Nanobody variants against ferrous iron transport protein A

Target, ferrous iron transport protein A from Pseudomonadota: MKTTLKEFAVGDNGRVLGFQGGGGTYRRKLLSMGITPGVALEVVRVAPLGDPVEIRVRGTSVSLRRDEAAVLEVERI

Starting nanobody, numbered sequentially rather than by an antibody scheme: QLQLVESGGGLVQAGGSMRLSCAASRNDGVLFMGWHRQAPGKQRELVAKIGLKRPDYADSVKGRFTISRDNTKNTVYLQMNSLKVEDTAVYYCAAREYDKPGFYWGQGTQVTVSS

Predicted complex (target, then binder):
């Protein structure tokens, strides 16, 4: 079931499918942080206004802005 | 490679309790662990899983089963209370890694609930 990371709540797990839409700027940053197609993640914190979203991926924590989370395509696992 | 060793299981009367354990050979690279079960003639189904922040349960076991994790032993537990005959199944420990598709599975342990 495909969606974007912004729809995830704390404790949700997903697998990265890719990046939604155009805008190459967010894609390069996400890839550089190890957020690559095929990798599994868990949302570990969502700040009160939904920004930032903290995820656990590859054994490390990464904070994402709402705009970054919105382009990250994921499937729930 | 990641290996899962299950213990527990057996025969129990309806209304009784049982605790399953699953030890993982390592913790690094593991995103979440959990339990699935397969009753005769049915598909394997998720029972419970536990990641970093919260457990998740199948609707059929909420309020009766509790999953917990001891990271110092790389072990997850499934406490099963108020057991029903329909809980009879082979219970499989499962783990999901960050970088590999699919689950790692244990060998399975039989849980039989008699009326």
């Amino acid at each position: 079931m495909k969606t974007t990371l912004k729809e995830f709540a704390v404790g949700d797990n997903g697998r990265v499918l890719g990046f939604q839409g155009g805008g190459g700027t967010y894609r390069r940053k996400l890839l550089s942080m190890g957020i690559t197609p095929g990798v599994a993640l868990e949302v570990v914190r969502v700040a009160p206004l939904g920004d930032p979203v903290e995820i656990r991926v590859r054994g490390t924590s990464v904070s994402l802005r709402r705009d970054e989370a919105a382009v990250l395509e994921v499937e729930r696992i | 490679q990641l290996q899962l060793v299950e213990s527990g299981g057996g025969l129990v009367q309806a209304g009784g309790s049982m605790r399953l354990s699953c030890a993982a050979s390592r913790n690094d690279g593991v995103l979440f662990m959990g339990w699935h079960r397969q009753a005769p003639g049915k598909q394997r189904e998720l029972v419970a899983k536990i990641g970093l922040k919260r457990p998740d349960y199948a609707d059929s076991v909420k309020g009766r089963f509790t999953i917990s994790r001891d990271n110092t032993k790389n072990t997850v537990y499934l406490q099963m209370n108020s057991l029903k005959v329909e809980d009879t199944a082979v219970y499989y420990c499962a783990a999901r890694e960050y970088d590999k598709p699919g689950f790692y599975w244990g060998q399975g342990t039989q849980v039989t609930v008699s009326s």

All structures and outcomes described here were predicted by a model, and none came from an experiment.

Round 1 made the substitution R54L in CDR2 of the starting binder, which served as the first reference. It was predicted to diminish binding. The arginine had hydrogen-bonded to the backbone of target V10 and G11, rested against G11 and formed a salt bridge with target D12. The leucine variant could not be placed reliably on the target. Leucine has neither a charge nor side-chain hydrogen-bond donors, so losing those polar links was the likely cost.

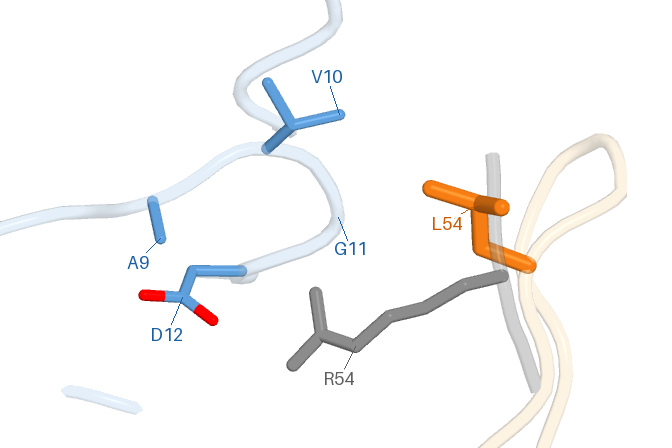
R54L overlaid on the reference pose near target V10, G11 and D12, with the old side chain in gray, the new one in orange and target residues in blue. In every panel, a dashed line is a polar contact in that particular model; the text counts only contacts that most of the models share.

Round 2 tried R96V in CDR3, and predicted binding stayed about the same. Binder R96 had leaned on target I77 while sitting close to the like charge of target R15. Valine removed that charge but only grazed target R15, A40 and I77. Binder K49 and K100 gained hydrogen bonds to target N13 and R15, respectively, while binder R54 lost its bond to target G11. Relief from repulsion may have been offset by poorer packing. The reference was unchanged.

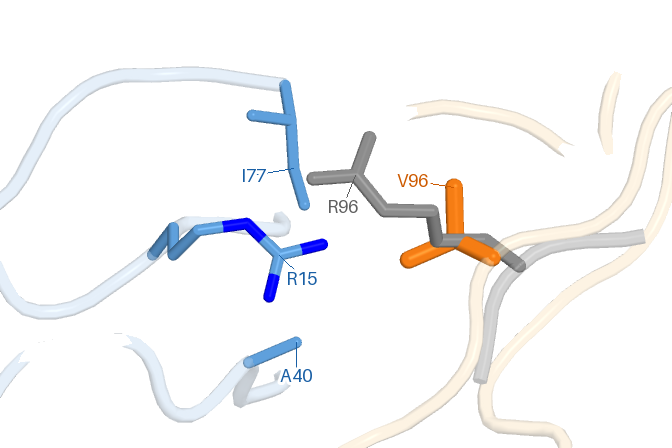
R96V beside target R15, A40 and I77.

In round 3, R54N in CDR2 and D99F in CDR3 were together predicted to diminish binding. Both original residues had formed salt bridges, binder R54 with target D12 and binder D99 with target R58. No dependable pose emerged for the variant. Neutral side chains cannot preserve either charge pair, which plausibly explained the result, though the share of each substitution was unknown.

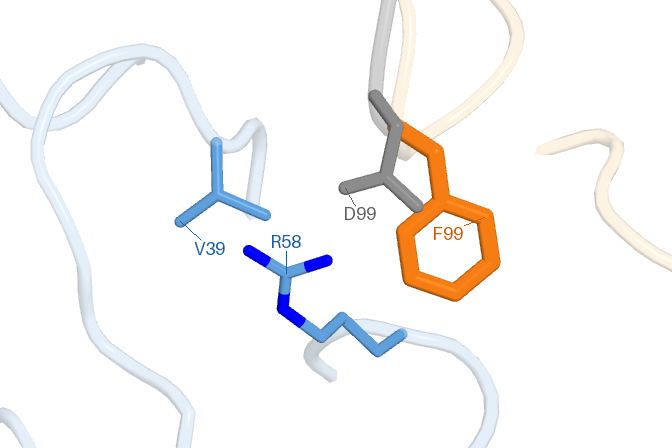
D99F overlaid on the reference pose, with target V39 and R58.

Round 4 combined R96Y and K100G in CDR3, a pair predicted to boost binding. The tyrosine lay against target A40 as well as I77, and brought no positive charge near target R15. Binder position 100 made no steady contact as lysine or glycine, and binder R54 lost its hydrogen bond to target G11. Since valine had removed the charge at 96 without benefit, the broader packing of an aromatic ring was a reasonable explanation, but an effect of glycine on the loop could not be excluded. This variant became the reference.

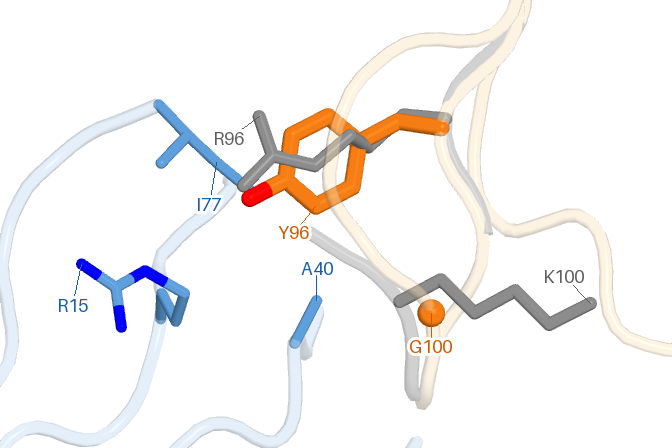
R96Y and K100G, shown with target R15, A40 and I77.

Round 5 introduced K53A in CDR2 and was predicted to diminish binding sharply. The lysine had lain against target V10 and V44, with its backbone hydrogen-bonded to target E42. The variant's position on the target was uncertain. Alanine can make the same backbone bond, so the likelier loss was lysine's hydrocarbon stem, which can cover nonpolar surface beyond the reach of a methyl group.

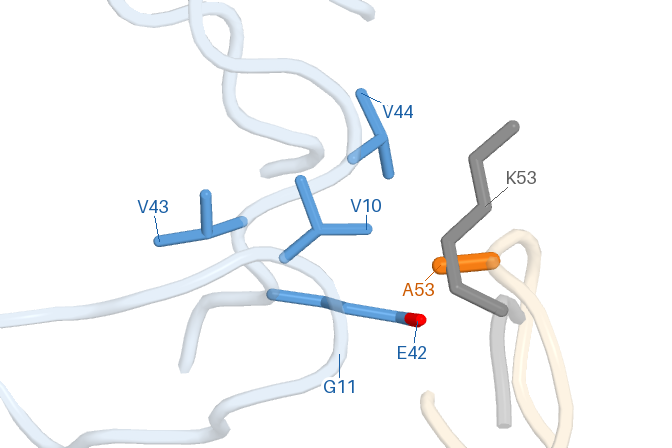
K53A with target V10, E42 and V44.

For round 6, R54H in CDR2 was paired with Y98W in CDR3, and the prediction was for greatly diminished binding. Binder Y98 had shared a backbone-to-backbone hydrogen bond with target A40 and packed along target R56, V57, R58 and G59. The model found no convincing arrangement for the variant. Histidine, shorter and mostly neutral, probably replaced arginine poorly opposite target D12, and tryptophan may have been too bulky for the tyrosine's site. The effects could not be separated.

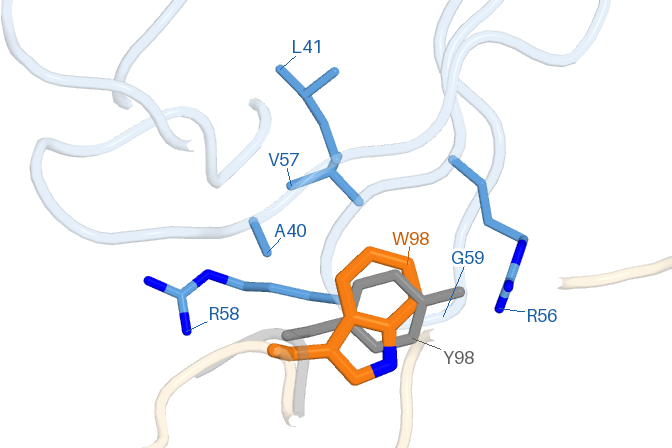
Y98W with target A40, L41 and the stretch from R56 to G59.

Round 7 tested D99L alone in CDR3. Modelled binding was strongly diminished. The aspartate had both touched target R58 and formed a salt bridge with it, whereas the leucine variant had no trustworthy pose. Leucine is branched much like aspartate but is nonpolar, which suggested that the negative charge was what suited this position.

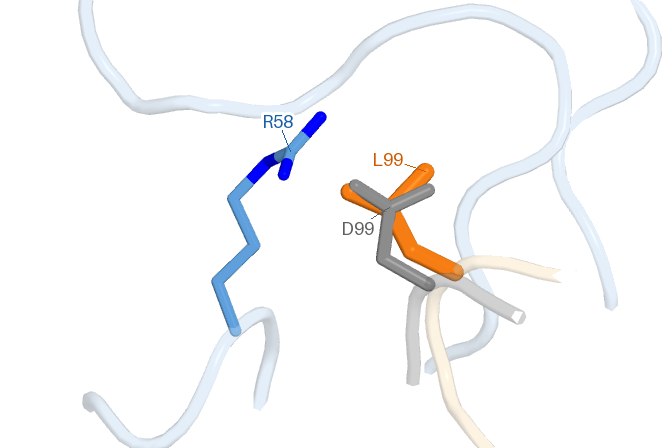
D99L next to target R58.

In round 8, the CDR1 substitution F32V was predicted to boost binding. Phenylalanine had contacted target N13 and I77, while valine reached only N13. New packing appeared elsewhere, however: binder L31 met target E42, binder Y96 met target R15, and binder D99 met target V39. Removing the large ring may have let the surrounding loops settle closer to the target. V32 joined Y96 and G100 in the new reference.

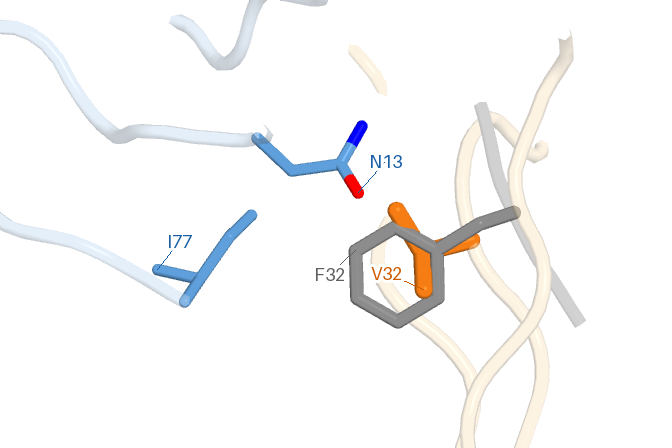
F32V beside target N13 and I77.

Round 9 applied K53A to this updated reference, where it was predicted to diminish binding, though less severely than in round 5. Alanine kept the backbone hydrogen bond to target E42 but gave up the lysine's contacts with target V10, G11 and V44. Binder L52 picked up contact with V44, while binder R54 lost both its packing against G11 and its salt bridge with target D12. The side chain at 53 therefore seemed to help position its neighbour as well as cover the target's valines.

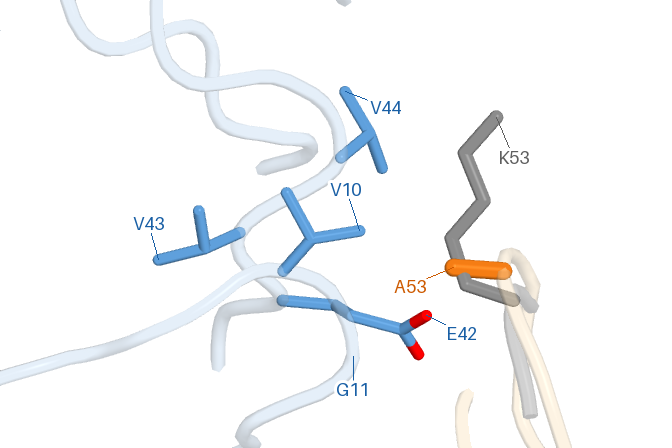
K53A in the V32 background, with target V10, G11, E42 and V44.

Round 10 brought together R54T and Y98N, which were predicted to diminish binding by a wide margin. The variant could not be confidently positioned, leaving only the old contacts to interpret. Threonine could not supply the arginine's charge opposite target D12, and asparagine offered much less surface than tyrosine to the target segment from R56 to G59. Either loss, or both, could have been responsible.

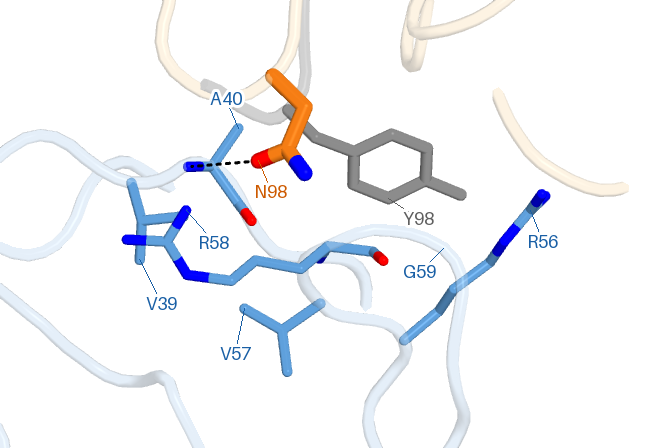
Y98N with target V39, A40 and R56 through G59.

The substitutions in round 11 were L31Q in CDR1 and R54I in CDR2. Together they greatly diminished predicted binding. Binder L31 had packed against target A40, L41 and E42; glutamine retained A40 and added a hydrogen bond to the backbone of target R56. Isoleucine at 54 still touched target G11 but lacked the hydrogen bond to V10 and the salt bridge with D12. Binder L52 also lost its packing against target E42, and binder K53 lost its contact with target V10 and its backbone bond to E42. The new hydrogen bond apparently could not make up for a broad loosening of CDR2.

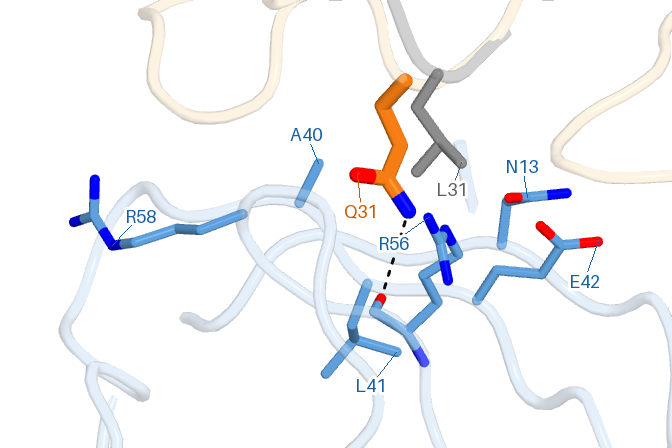
L31Q among target A40, L41, E42 and R56.

Round 12 paired L31I with D99A and was predicted to diminish binding heavily. In the reference, binder L31 lay along the target strand from A40 to E42, and binder D99 touched target V39 while pairing with R58. The variant yielded no reliable complex. Loss of the salt bridge would agree with round 7, although isoleucine, which branches closer to the backbone than leucine, might also have fitted the strand less well.

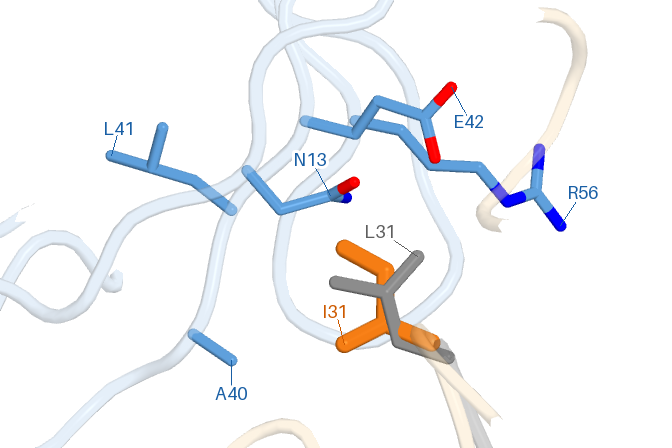
L31I with target N13, A40, L41, E42 and R56.

In round 13, CDR2 received G51Y and R54H, and computed binding was much diminished. Binder G51 had only brushed target E42, and where the tyrosine would sit remained unclear because the variant had no settled pose. A large ring in place of glycine could have crowded or reshaped the loop. Histidine probably also forfeited the salt bridge with target D12, so the round did not establish a need for glycine.

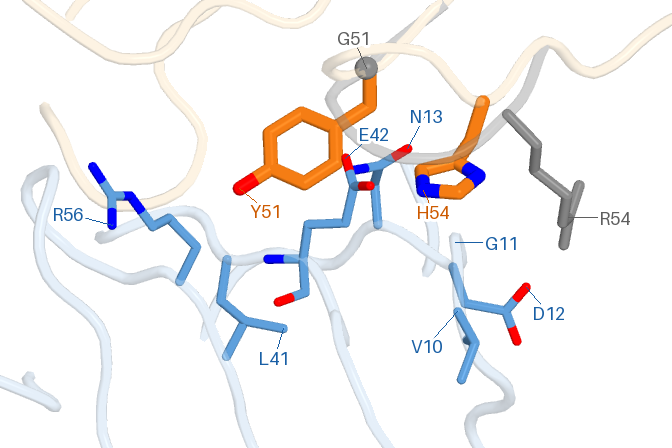
G51Y and R54H overlaid on the reference pose, near target V10, G11, D12 and E42.

Round 14 changed adjacent CDR2 residues through L52T and K53Y. The pair was predicted to diminish binding steeply. Binder L52 had packed against target E42 and R56, binder K53 against target V10, G11 and V44, and both had backbone hydrogen bonds to E42. The new contacts could not be read with confidence. A shorter side chain beside a bulkier one may have disturbed the loop's close approach to the target strand.

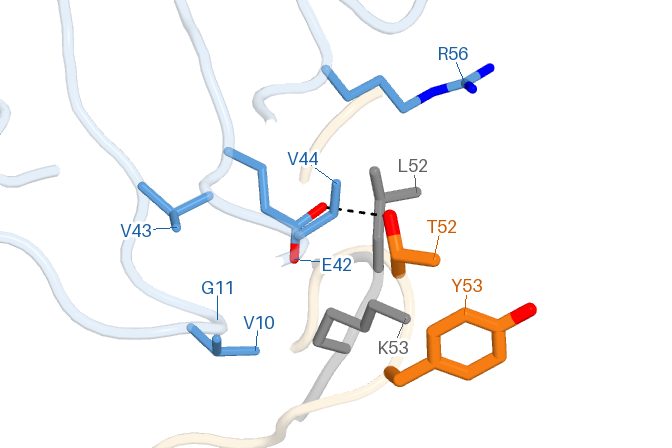
L52T and K53Y with target V10, E42, V44 and R56.

Round 15 made the single CDR3 substitution Y98F, which was predicted to diminish binding severely. Phenylalanine lacks only the tyrosine's hydroxyl, yet the variant had no credible placement. The old contacts did not explain this, since the hydrogen bond to target A40 used the backbone and a ring remained available for target R56 through G59. The hydroxyl may have suited the polar surroundings, but no specific partner for it was evident.

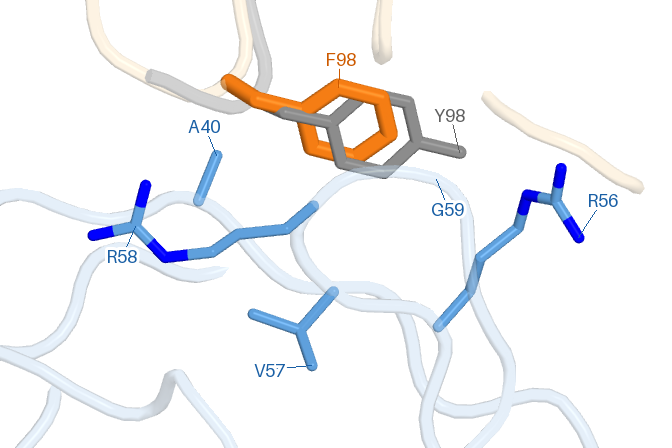
Y98F beside target A40, R56, V57, R58 and G59.

In round 16, V32I in CDR1 and K53T in CDR2 were predicted to boost binding. Isoleucine kept the contact with target N13 and reached I77, as phenylalanine had, but with less bulk. Threonine no longer touched target G11, yet preserved the packing against V10 and V44 and the backbone bond to E42, and added a side-chain hydrogen bond to E42. Binder L52 gained contact with target V44 and binder F103 with target I77, while binder L31 lost contact with target E42. Threonine's methyl and hydroxyl groups seemed well matched to valines beside a glutamate, although neither substitution was tested alone. Both were carried into the new reference.

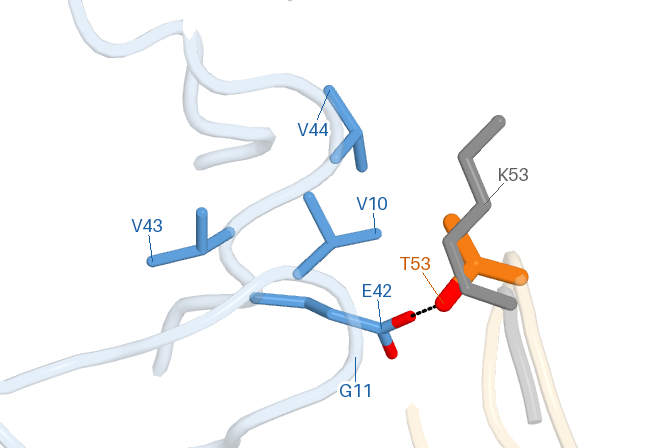
K53T with target V10, G11, E42 and V44.

Round 17 introduced L52D in CDR2 and Y98D in CDR3, leaving predicted binding far weaker. Binder L52 had been packed against target E42, V44 and R56, and binder Y98 against target R56 through G59. No well-defined complex was obtained. Small, charged aspartates probably covered these surfaces poorly, and the one at 52 may also have been repelled by target E42.

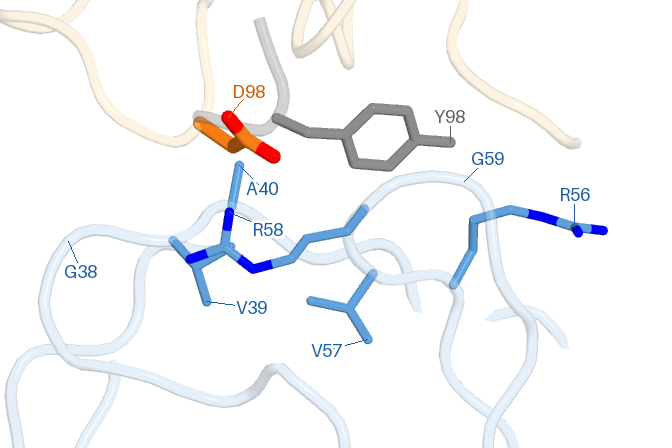
Y98D with target G38 through A40 and R56 through G59.

Round 18 combined L31H in CDR1 with E97N in CDR3, and the model predicted strongly diminished binding. Binder L31 had rested on target A40 and L41, whereas binder E97 made only glancing contact with A40. The variant's placement was unreliable. A polar ring on that nonpolar patch was a plausible cause, but E97 could also have mattered indirectly through the shape of CDR3.

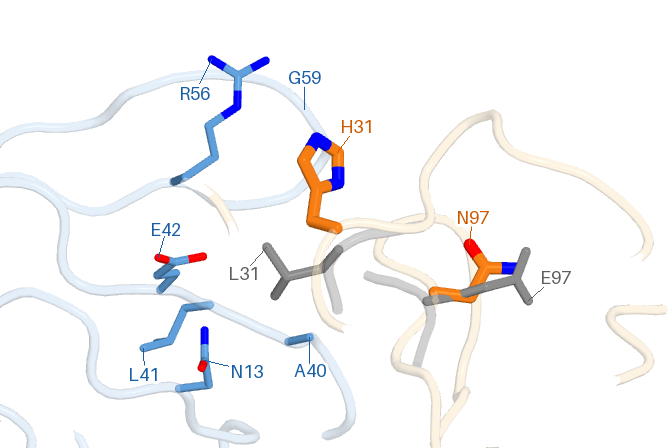
L31H and E97N near target A40, L41, E42 and G59.

With I32W in CDR1 and T53N in CDR2, round 19 was predicted to diminish binding greatly. Binder I32 had fitted against target N13 and I77, and binder T53 had combined packing against target V10 and V44 with hydrogen bonding to E42. The model did not settle on a pose. Tryptophan may have crowded a site where valine had outperformed phenylalanine, and asparagine lacked threonine's methyl group for the target's valines. Their separate effects were unknown.

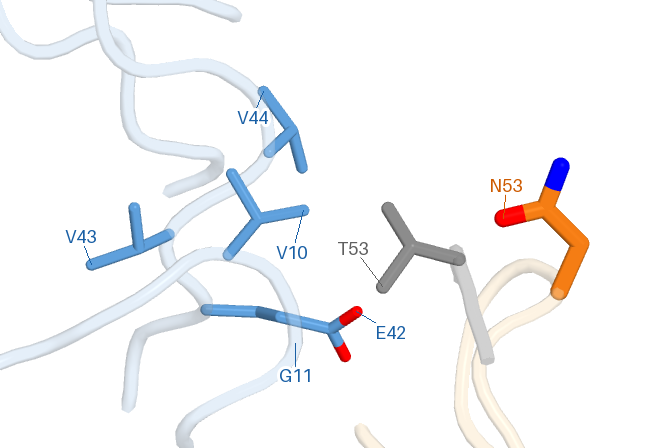
T53N overlaid on the reference pose, with target V10, E42 and V44.

The best design of the series was the reference from round 16, which differed from the start by F32I, K53T, R96Y and K100G. It was predicted to bind far better than the starting nanobody, and its interface was modelled with moderate confidence.

Final sequence: QLQLVESGGGLVQAGGSMRLSCAASRNDGVLIMGWHRQAPGKQRELVAKIGLTRPDYADSVKGRFTISRDNTKNTVYLQMNSLKVEDTAVYYCAAYEYDGPGFYWGQGTQVTVSS

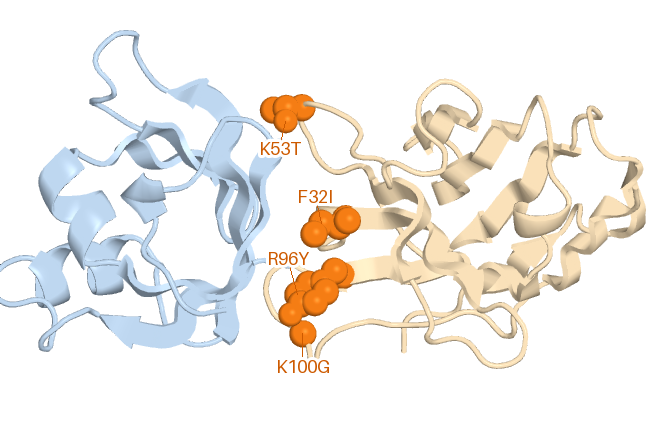
The whole final complex, with the target in pale blue, the binder in pale orange and the side chains that differ from the start as orange spheres.

Overall, the predictions favored a binder that combined well-sized packing residues with complementary charges. In CDR2, they favored leucine at 52 and threonine at 53, together covering target V10, V44 and R56 and hydrogen-bonding to target E42. Arginine was preferred at 54, where it reached target D12 and the backbone of V10. Binder K49 added hydrogen bonds to target N13 and I77, although it was never varied.

In CDR1, the preference was for medium aliphatic side chains: leucine at 31 against target A40 and L41, and isoleucine or valine at 32 beside target N13. In CDR3, it was for tyrosine at 98 along target R56 through G59, and aspartate at 99 opposite target R58. Tyrosine at 96, tested only together with glycine at 100, covered target A40 and shared target I77 with binder I32 and F103.

The predictions argued most directly against removing the charge at binder position 54 or 99, trimming 53 to alanine, keeping phenylalanine at 32, or replacing Y98 even with phenylalanine. Polar residues at 31 and 52 also appeared best avoided, though that evidence came only from paired substitutions.